Engineer: The target is dihydrolipoamide acyltransferase from Actinomycetes, possibly a single domain of it: MSENVEAIRIPKTGVSVTEGAITEWLVSDGDTVEAGAPIYVLGTDKVENEIDAPVGGRIRVLVEADADEAHPVGTLIAEIIQG

The starting antibody Fv, numbered sequentially along each chain, is: VH: EVQLVESGGGLVQPGGSLRLSCAASGFTFSKFLMNWVRQAPGKGLEWVGEIGIEYRGGTTHYAESVKGRFTISRDDSKNSLYLQMNSLKTEDTAVYYCARDNDYEDARITPGYLLSPWGQGTTVTVSS VL: DIVMTQTPLSLSVTPGQPASISCKSSQSLLFGGGYSALNWVLQKPGQSPQRLIYEASNRDSGVPDRFSGSGSGTDFTLKISRVEAEDVGVYYCMQTYAEITFGQGTKLEIK

Co-folded model of the target and the binder:
Amino acid sequence: MSENVEAIRIPKTGVSVTEGAITEWLVSDGDTVEAGAPIYVLGTDKVENEIDAPVGGRIRVLVEADADEAHPVGTLIAEIIQG
Amino acid sequence: EVQLVESGGGLVQPGGSLRLSCAASGFTFSKFLMNWVRQAPGKGLEWVGEIGIEYRGGTTHYAESVKGRFTISRDDSKNSLYLQMNSLKTEDTAVYYCARDNDYEDARITPGYLLSPWGQGTTVTVSS
Amino acid sequence: DIVMTQTPLSLSVTPGQPASISCKSSQSLLFGGGYSALNWVLQKPGQSPQRLIYEASNRDSGVPDRFSGSGSGTDFTLKISRVEAEDVGVYYCMQTYAEITFGQGTKLEIK
């Protein structure tokens, strides 16, 4: 019996986008989230965008929000554990 | 089925202007970033620019070769993408393609839509 | 800009024989999760470009399995295991890591 872990990574939101910042987490580490619920705000190219959970489960936040710290596309920032 | 159809190409003199259109069907146009790519006769492909989604400000980016002369716009109510070309030069002679980019709302790392599909192209000739 | 360099620029192949095209980028196309933002595009004579391969190795829908892509980071290869007449055209590598750039193209002909 294994848990399913969905990796949450900085997404590629446009052809020219190579990084993004987590400007705000909308949930807390350890929360139970539902698929489609907003979980954080992504900042790219002076645009902010709410990012939704792709699946439901318990979120484990791995990277703190900091509007001044951009992360490369694909950086692991959280996991959603489906139980 | 997903389709993109360009139109508006033609013959124009240097210094002139031309407006290209790209009609989209078969997908929710308003959710996708869009691109223009061109190909000069006998040459390779050259990216022209991209436009983001309307409700997020419709942000544009351009290749240096066209910046200040070309303007990309979109009208989501008409499922249409546009390229306004001003101050045309002979080196702008090319077939112009529109191409679908990412679904903005599917902002995961899996970019399965990047530049697929492409339209059939419309020809712009800039000549005296 | 990320420079994409293809070799060879021209390839003449006997039907049924393999073909291989190399593409090198001036900087890494690798982003997190192990994905490379490298695509292969075919333009058949008189047609618009169509994508064959995305993320270095994933075939698009309807692309025959004789096409395979490989590589990561900066070095990429497209292989055609047995070339058929319908494979003629110009093959471009295209990076989508940053502002899009293309290789020079490789023209494939049947001899």
């Amino acid at each position: 019996m294994s848990e399913n872990v969905e990796a949450i990574r900085i997404p590629k939101t446009g052809v020219s986008v190579t990084e993004g910042a987590i400007t705000e987490w909308l949930v807390s580490d350890g929360d139970t989230v539902e698929a489609g619920a907003p979980i954080y705000v992504l900042g790219t190219d002076k645009v902010e965008n709410e990012i939704d959970a792709p699946v439901g489960g318990r979120i484990r936040v791995l990277v703190e929000a900091d509007a001044d710290e951009a992360h490369p596309v694909g950086t692991l920032i959280a996991e959603i554990i489906q139980g | 089925e997903v389709q993109l159809v360009e139109s508006g190409g033609g013959l124009v003199q240097p210094g002139g202007s031309l407006r290209l259109s790209c009609a989209a069907s078969g997908f929710t146009f308003s959710k996708f970033l869009m691109n223009w790519v061109r190909q000069a006769p006998g040459k390779g492909l050259e990216w022209v620019g991209e436009i983001g989604i309307e409700y997020r400000g419709g942000t544009t980016h351009y290749a240096e070769s066209v910046k200040g002369r070309f303007t990309i716009s979109r009208d989501d109510s008409k499922n249409s993408l546009y390229l306004q070309m001003n101050s045309l030069k002979t080196e702008d002679t090319a077939v112009y393609y529109c191409a679908r980019d990412n679904d903005y709302e599917d902002a995961r790392i899996t970019p399965g839509y990047l530049l697929s599909p492409w339209g059939q192209g419309t020809t712009v000739t800039v000549s005296s | 800009d990320i420079v994409m360099t293809q070799t060879p620029l021209s390839l003449s192949v006997t039907p049924g024989q393999p073909a291989s095209i190399s593409c090198k980028s001036s900087q890494s196309l690798l982003f997190g999760g192990g994905y490379s933002a490298l695509n292969w595009v075919l333009q058949k004579p008189g047609q618009s470009p169509q994508r064959l391969i995305y993320e270095a190795s994933n075939r698009d829908s309807g692309v025959p399995d004789r096409f395979s892509g490989s590589g990561s980071g900066t070095d990429f290869t497209l292989k055609i295991s047995r070339v058929e007449a319908e494979d003629v055209g110009v093959y471009y590598c295209m990076q989508t890591y940053a502002e899009i750039t293309f290789g020079q193209g490789t023209k494939l002909e049947i001899k």

Analyst: All structures and binding effects here are computed estimates, and none has been tested experimentally.

Engineer: In the first round, how does heavy-chain Asn102Ser change binding?

Analyst: It leaves predicted binding about as is. In CDR-H3, Asn102 hydrogen-bonds to the backbone of target Lys12, whereas the shorter serine only grazes that residue. The bond appears dispensable, and the starting design remains the incumbent.

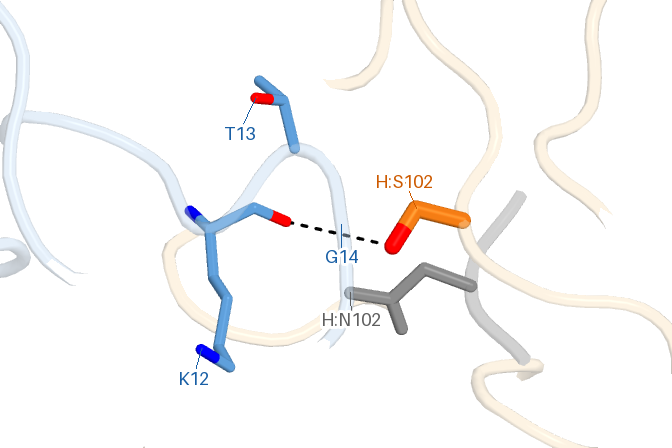
Heavy-chain Asn102Ser is shown with the old side chain gray, the new one orange, and target Lys12, Thr13 and Gly14 blue. Throughout, dashed lines are the polar contacts of just the one model drawn; a bond that most other predictions lack is treated as absent in the text.

Engineer: Does heavy-chain Gly52Ala make the antibody stick better?

Analyst: No, modeled binding stays roughly where it was. Neither residue makes lasting contact with the target from this CDR-H2 position, so the added methyl seems tolerated but idle. The incumbent stays.

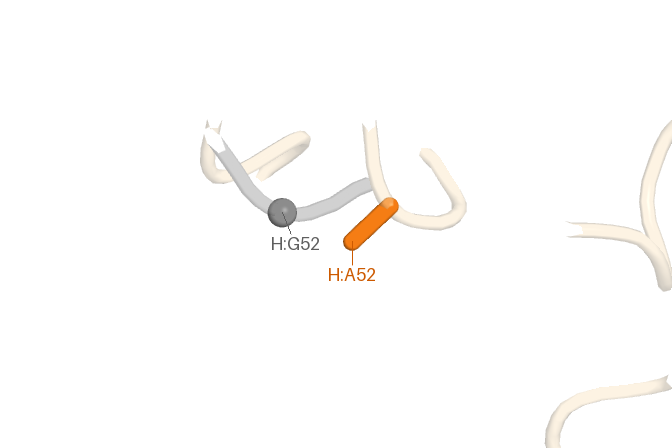
Heavy-chain Gly52Ala is shown with no target residue near enough to draw.

Engineer: Summarize the consequence of heavy-chain Asp101Ser with heavy-chain Ile109Leu.

Analyst: Enhanced binding is predicted, and both CDR-H3 replacements enter the incumbent. Ser101 gives up a faint contact with target Val15, and Leu109 loses the isoleucine's packing against target Arg9, Val73 and Gly74. Heavy-chain Arg56 also loses its hydrogen bond to the target's Glu48 backbone.

However, heavy-chain Pro111 now rests on target Val73 and Gly74, and heavy-chain His61 on target Val15. The benefit may come from the loops resettling, but neither replacement can take the credit alone.

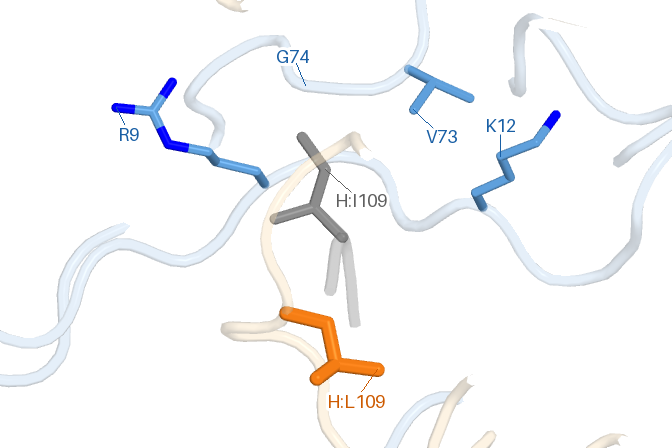
Heavy-chain Ile109Leu is shown with target Arg9, Lys12, Val73 and Gly74.

Engineer: Tell me plainly whether heavy-chain Pro111Ala with light-chain Tyr97Met helps or harms.

Analyst: It harms predicted binding, so neither is kept. Ala111 loses the proline's contacts with target Val73 and Gly74. In CDR-L3, Met97 retains the backbone hydrogen bond to target Lys12 but lacks the tyrosine's packing against target Thr18. Both rings plausibly supply useful surface, though their effects are not separated.

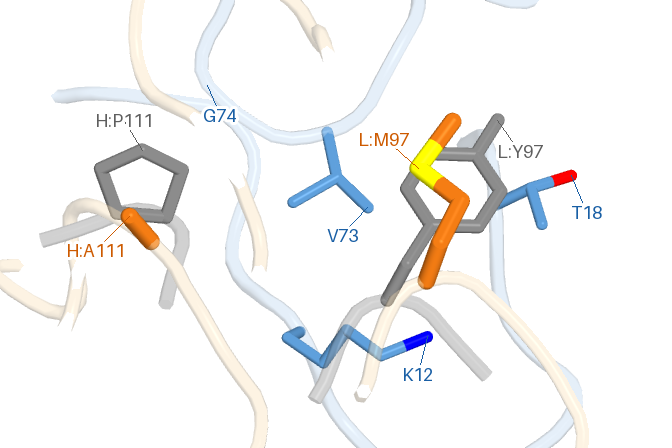
Light-chain Tyr97Met and heavy-chain Pro111Ala appear with target Lys12, Thr18, Val73 and Gly74.

Engineer: What happens to affinity with heavy-chain Asn102Ser plus light-chain Phe31Leu?

Analyst: Predicted affinity holds about steady, and the incumbent stands. Ser102 again drops the bond to target Lys12. In CDR-L1, Phe31 touches target Lys12, Thr18 and Val73, while the smaller leucine keeps only Val73. Heavy-chain Pro111 also leaves target Val73 and Gly74, and heavy-chain Tyr113 leaves target Gly14. The contacts don't explain why these losses cost so little.

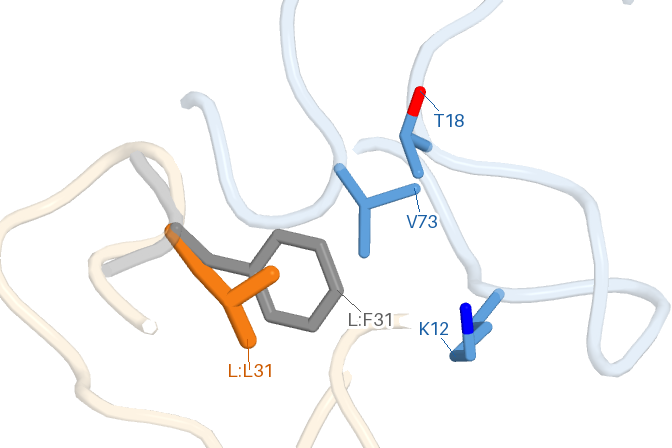
Light-chain Phe31Leu is shown with target Lys12, Thr18 and Val73.

Engineer: Explain briefly how heavy-chain Tyr104His with light-chain Gly33Lys changes binding.

Analyst: The pair erodes modeled binding and is dropped. Tyr104 in CDR-H3 lies against target Thr13 and Asn49 and hydrogen-bonds to the latter, while Gly33 in CDR-L1 skims target Arg9 and Gly74. The variant cannot be placed reliably, so histidine's shorter reach and lysine's repulsion by Arg9 are only possible explanations.

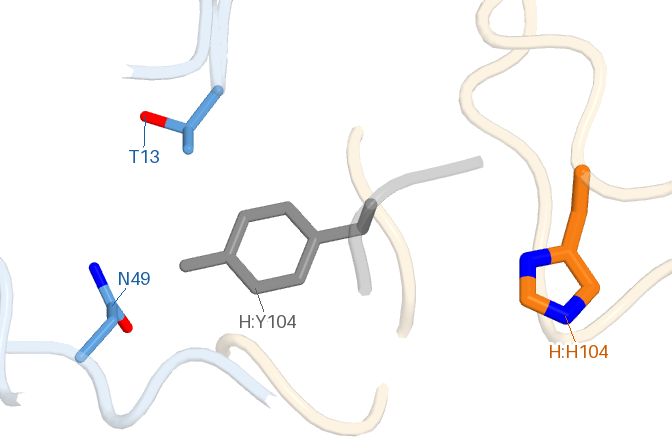
Heavy-chain Tyr104His is laid onto the earlier design's pose beside target Thr13 and Asn49.

Engineer: Does heavy-chain Glu50Trp with light-chain Ala98Phe give a better grip?

Analyst: No, predicted binding is far worse, and neither is retained. The CDR-H2 glutamate sits against target Gly14 and Val15 and hydrogen-bonds to the Val15 backbone. Ala98 in CDR-L3 lightly brushes target Lys12 and Val15. No dependable pose emerges for the variant, but tryptophan cannot accept a hydrogen bond as a carboxylate does, and the bulky rings may crowd this target loop.

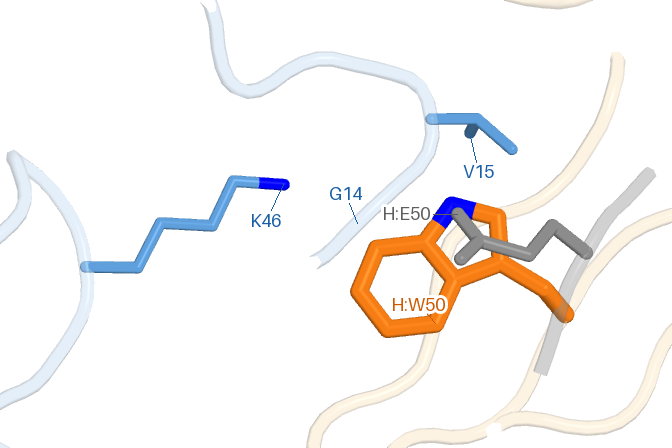
Heavy-chain Glu50Trp is shown with target Gly14, Val15 and Lys46.

Engineer: Sum up the effect of heavy-chain Glu50His with heavy-chain Pro111Leu.

Analyst: Reduced binding is expected, so the incumbent stays. His50 still meets target Gly14 and Val15, but without the hydrogen bond, and Leu111 loses the proline's hold on target Val73 and Gly74. Packing alone may not replace the carboxylate, although the missing proline could also be responsible.

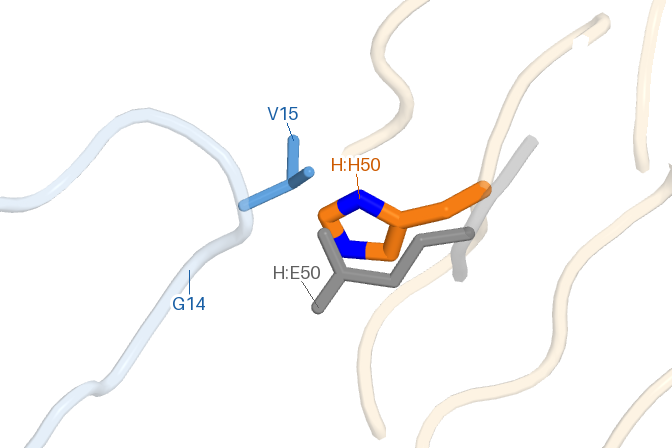
Heavy-chain Glu50His appears beside target Gly14 and Val15.

Engineer: Does light-chain Gly32Tyr on its own help or harm?

Analyst: It harms computed binding and is set aside. This CDR-L1 glycine forms a backbone-to-backbone hydrogen bond with target Val73. Tyrosine trades that for packing against target Pro72 and Thr75. Glycine may permit a close approach or loop shape that a side chain disturbs.

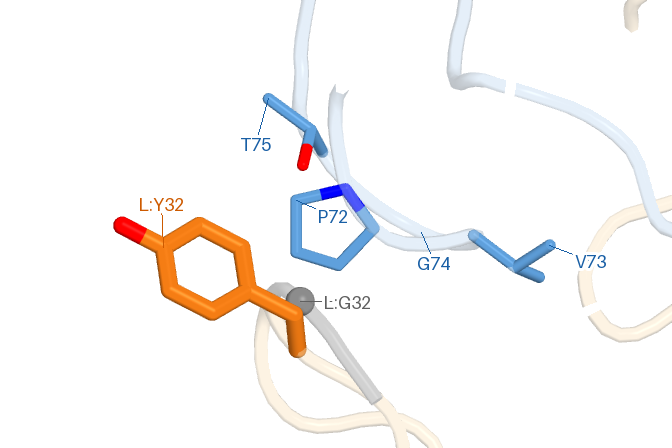
Light-chain Gly32Tyr is shown with target Pro72, Val73, Gly74 and Thr75.

Engineer: What happens to affinity with light-chain Gly32Leu instead?

Analyst: Predicted affinity falls, so the glycine and its bond to target Val73 stay. The leucine variant's placement is too uncertain to describe new contacts, but the result suggests the difficulty extends beyond aromatic rings.

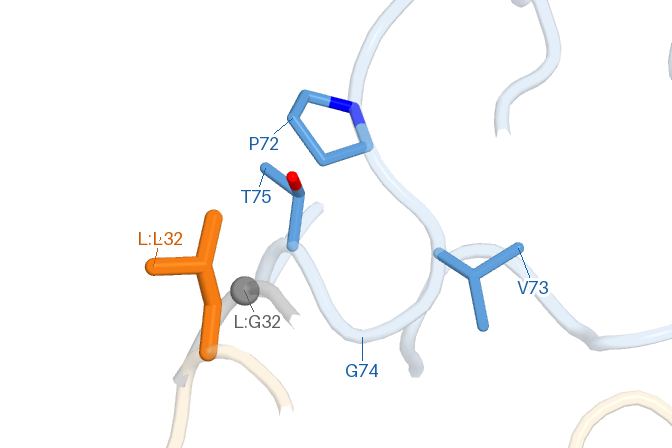
Light-chain Gly32Leu appears with target Pro72, Val73, Gly74 and Thr75.

Engineer: How does light-chain Ala98Lys change binding?

Analyst: It boosts predicted binding and joins the incumbent. Where alanine only brushes target Lys12 and Val15, lysine packs against target Thr18. No salt bridge appears, so the gain plausibly comes from the reach of its long, flexible side chain.

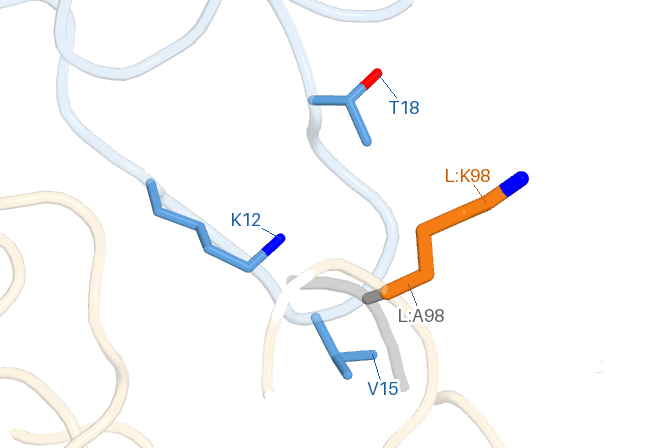
Light-chain Ala98Lys is shown with target Lys12, Val15 and Thr18.

Engineer: Does heavy-chain Glu50Asp with light-chain Tyr35Asn make it stick better?

Analyst: No, modeled binding becomes much worse, and both are discarded. Asp50 still touches target Val15 but misses its backbone, presumably because the same charge now sits on a shorter arm. In CDR-L1, Asn35 loses the tyrosine's packing against target Arg9. Heavy-chain His61 also loses a hydrogen bond to target Ser16, and light-chain Phe31 leaves target Thr18. Either replacement could contribute.

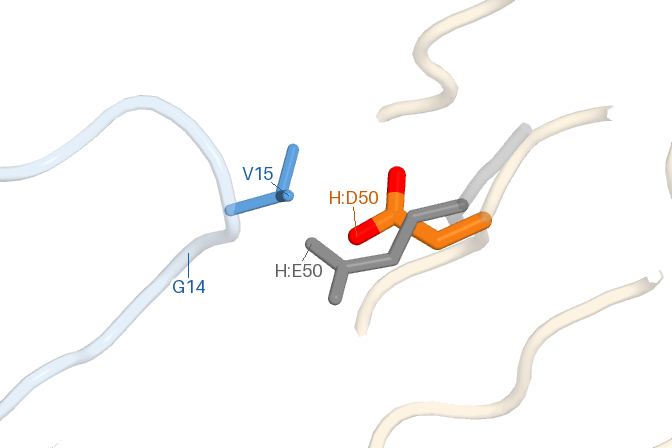
Heavy-chain Glu50Asp appears beside target Gly14 and Val15.

Engineer: Summarize the round with heavy-chain Ala107Trp and light-chain Glu99Gln.

Analyst: Predicted binding is reduced, leaving the incumbent unchanged. Ala107 in CDR-H3 nestles against target Ile8 and Pro54 and pairs its backbone with that of target Arg9. Tryptophan exchanges all this for contact with target Pro11, perhaps because its bulk displaces the loop. In CDR-L3, Gln99 loses the glutamate's contact with target Ser16 and scarcely reaches target Val15. Heavy-chain Asn102's bond to target Lys12 goes too.

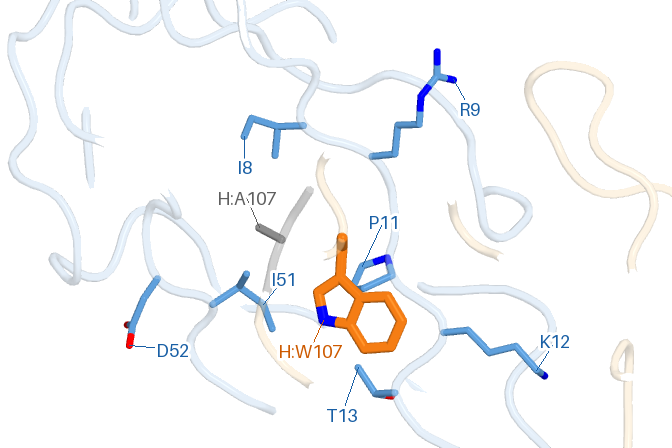
Heavy-chain Ala107Trp is shown with target residues including Ile8, Arg9, Pro11 and Lys12.

Engineer: Plainly, does heavy-chain Arg108Lys with light-chain Gly32Glu help or harm?

Analyst: It harms binding in the prediction, and neither carries forward. Lys108 in CDR-H3 preserves the arginine's packing against target Glu6 and Pro54. Glu32 keeps the backbone bond to target Val73 and adds contact with target Gly74 and Thr75. The cost may lie elsewhere: heavy-chain Arg56 stops packing against target Asn49, and heavy-chain Ala107 loses its backbone bond to target Arg9.

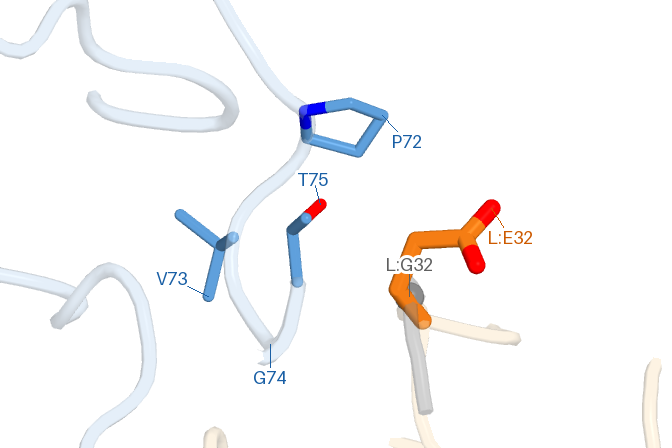
Light-chain Gly32Glu appears with target Pro72, Val73, Gly74 and Thr75.

Engineer: What happens to affinity when light-chain Phe31Leu and Gly32Ser come together?

Analyst: Predicted affinity falls sharply, so the incumbent holds. Leu31 loses the ring's packing against target Lys12, Thr18 and Val73, leaving a glancing contact with Val73. Ser32 keeps its backbone bond, touches target Gly74 and Thr75, and even hydrogen-bonds to Thr75. Since Leu31 is tolerated in an earlier round, serine may be shifting its neighbor, but this pair does not isolate that effect.

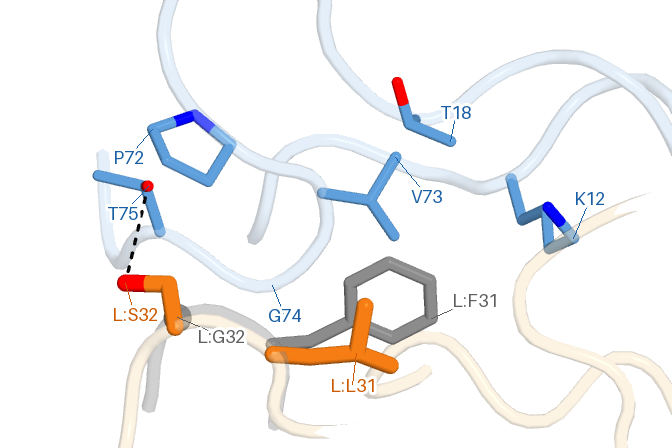
Light-chain Gly32Ser and Phe31Leu are shown with target Lys12, Thr18 and Pro72 through Thr75.

Engineer: Explain how heavy-chain Leu33Asp with light-chain Glu99Met changes binding.

Analyst: It erodes expected binding, and both are left out. Leu33 in CDR-H1 covers target Gly14, while aspartate only skims target Thr13 and Gly14, where a charge may be poorly accommodated. Position 99 switches from target Ser16 to Val15. Heavy-chain Tyr55 gains a bond to the target's Glu50 backbone and heavy-chain Arg56 reaches target Thr13, but heavy-chain Arg56 and Tyr104 both lose hydrogen bonds to target Asn49.

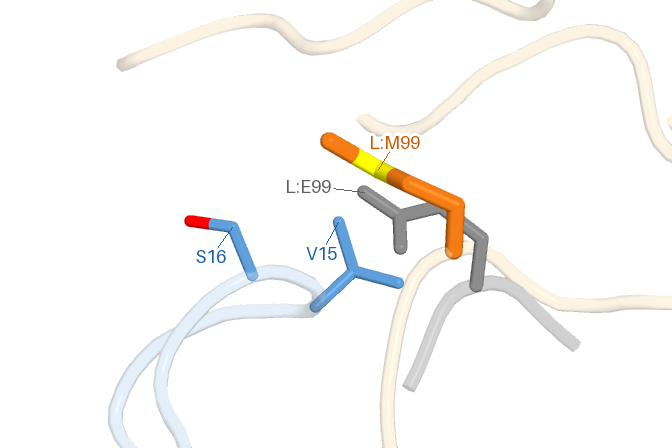
Light-chain Glu99Met appears beside target Val15 and Ser16.

Engineer: Does heavy-chain Arg56Phe with heavy-chain Leu109Ile make the antibody stick better?

Analyst: Yes, predicted binding improves, and this becomes the incumbent. In CDR-H2, Arg56 touches and hydrogen-bonds to target Asn49. Phenylalanine forgoes the bond and spreads across target Thr13, Asn49 and Ile51, whose nonpolar portions plausibly suit a ring. Unlike the disengaged leucine, the restored Ile109 packs against target Glu6 and Pro54.

Heavy-chain Tyr55, Tyr104 and Arg108 gain hydrogen bonds to the target backbone at Glu50, Asp52 and Arg9, respectively. Tyr104 gives up its contact with target Thr13 and its bond to Asn49, while heavy-chain Glu105 no longer sits near the like charge of target Asp52. The credit belongs to the pair.

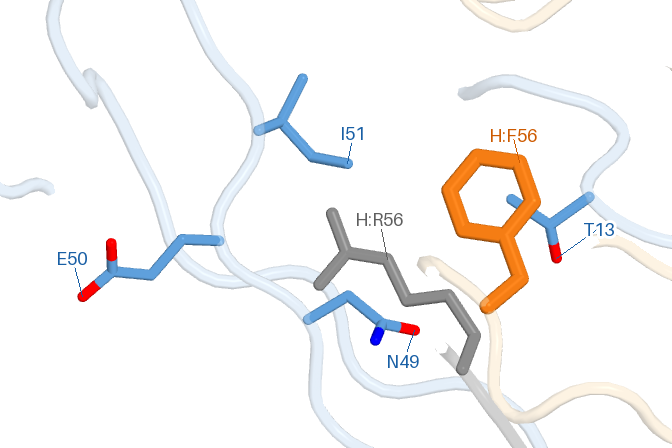
Heavy-chain Arg56Phe is shown with target Thr13, Asn49, Glu50 and Ile51.

Engineer: Summarize the consequence of light-chain Gly32Leu on this incumbent.

Analyst: Greatly reduced binding is predicted, so glycine stays. Leucine touches target Pro72 but loses the backbone bond to target Val73, again suggesting that a side chain disturbs the loop's fit. A new bond from heavy-chain Arg108 to the target's Ala53 backbone apparently cannot compensate.

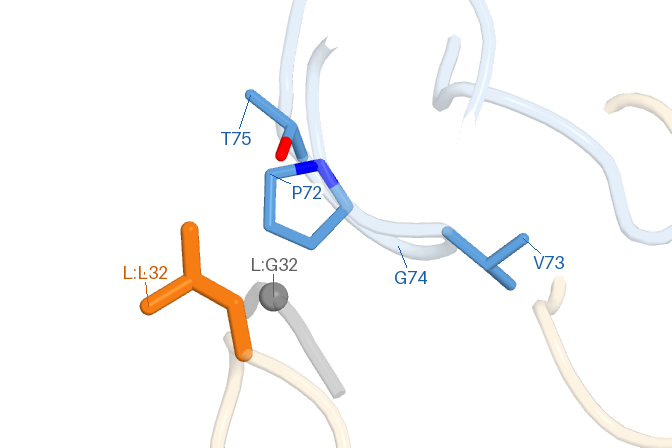
Light-chain Gly32Leu is shown beside target Pro72, Val73, Gly74 and Thr75.

Engineer: Which design ranks best overall?

Analyst: The one carrying heavy-chain Arg56Phe and Asp101Ser and light-chain Ala98Lys, with heavy-chain position 109 back at isoleucine. Its predicted binding is far better than the start's, with moderate confidence in the modeled interface. Its sequence is: VH: EVQLVESGGGLVQPGGSLRLSCAASGFTFSKFLMNWVRQAPGKGLEWVGEIGIEYFGGTTHYAESVKGRFTISRDDSKNSLYLQMNSLKTEDTAVYYCARSNDYEDARITPGYLLSPWGQGTTVTVSS VL: DIVMTQTPLSLSVTPGQPASISCKSSQSLLFGGGYSALNWVLQKPGQSPQRLIYEASNRDSGVPDRFSGSGSGTDFTLKISRVEAEDVGVYYCMQTYKEITFGQGTKLEIK

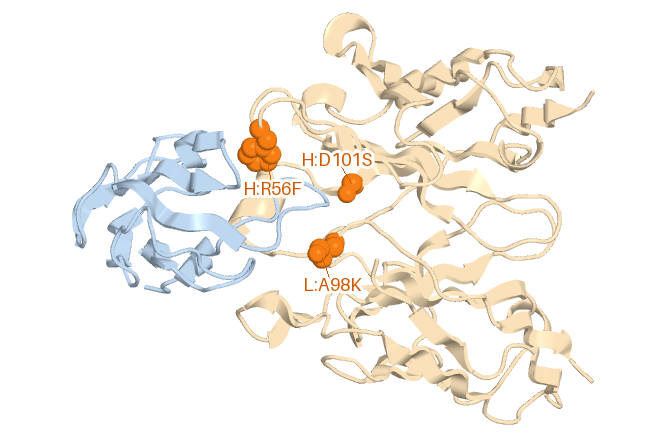
The whole final complex shows the target in pale blue, the binder in pale orange, and side chains differing from the start as orange spheres.

Engineer: What does this target want from a binder?

Analyst: The predictions favor hydrogen bonds to its backbone, surrounded by close packing. At the target loop from Lys12 to Thr18, they favor heavy-chain Glu50 reaching the Val15 backbone, with heavy-chain Trp47, His61 and Tyr113 and light-chain Ile100 around that valine. Target Thr18 suits the ring of light-chain Tyr97 and the long side chain of light-chain Lys98.

At target Val73, they favor light-chain Gly32, supported by the nonpolar rings of light-chain Phe31 and heavy-chain Pro111. Around target Ile51 and Pro54, they favor hydrophobic heavy-chain Phe56 and Ile109 together, with heavy-chain Tyr55, Tyr104 and Arg108 bonding to the target backbone.

The clearest thing to avoid is a side chain at light-chain position 32, even one that adds contacts. Replacing heavy-chain Glu50, Tyr104 or Pro111, enlarging heavy-chain Ala107, or making heavy-chain Leu33 acidic also looks unfavorable, though that evidence comes only from paired replacements.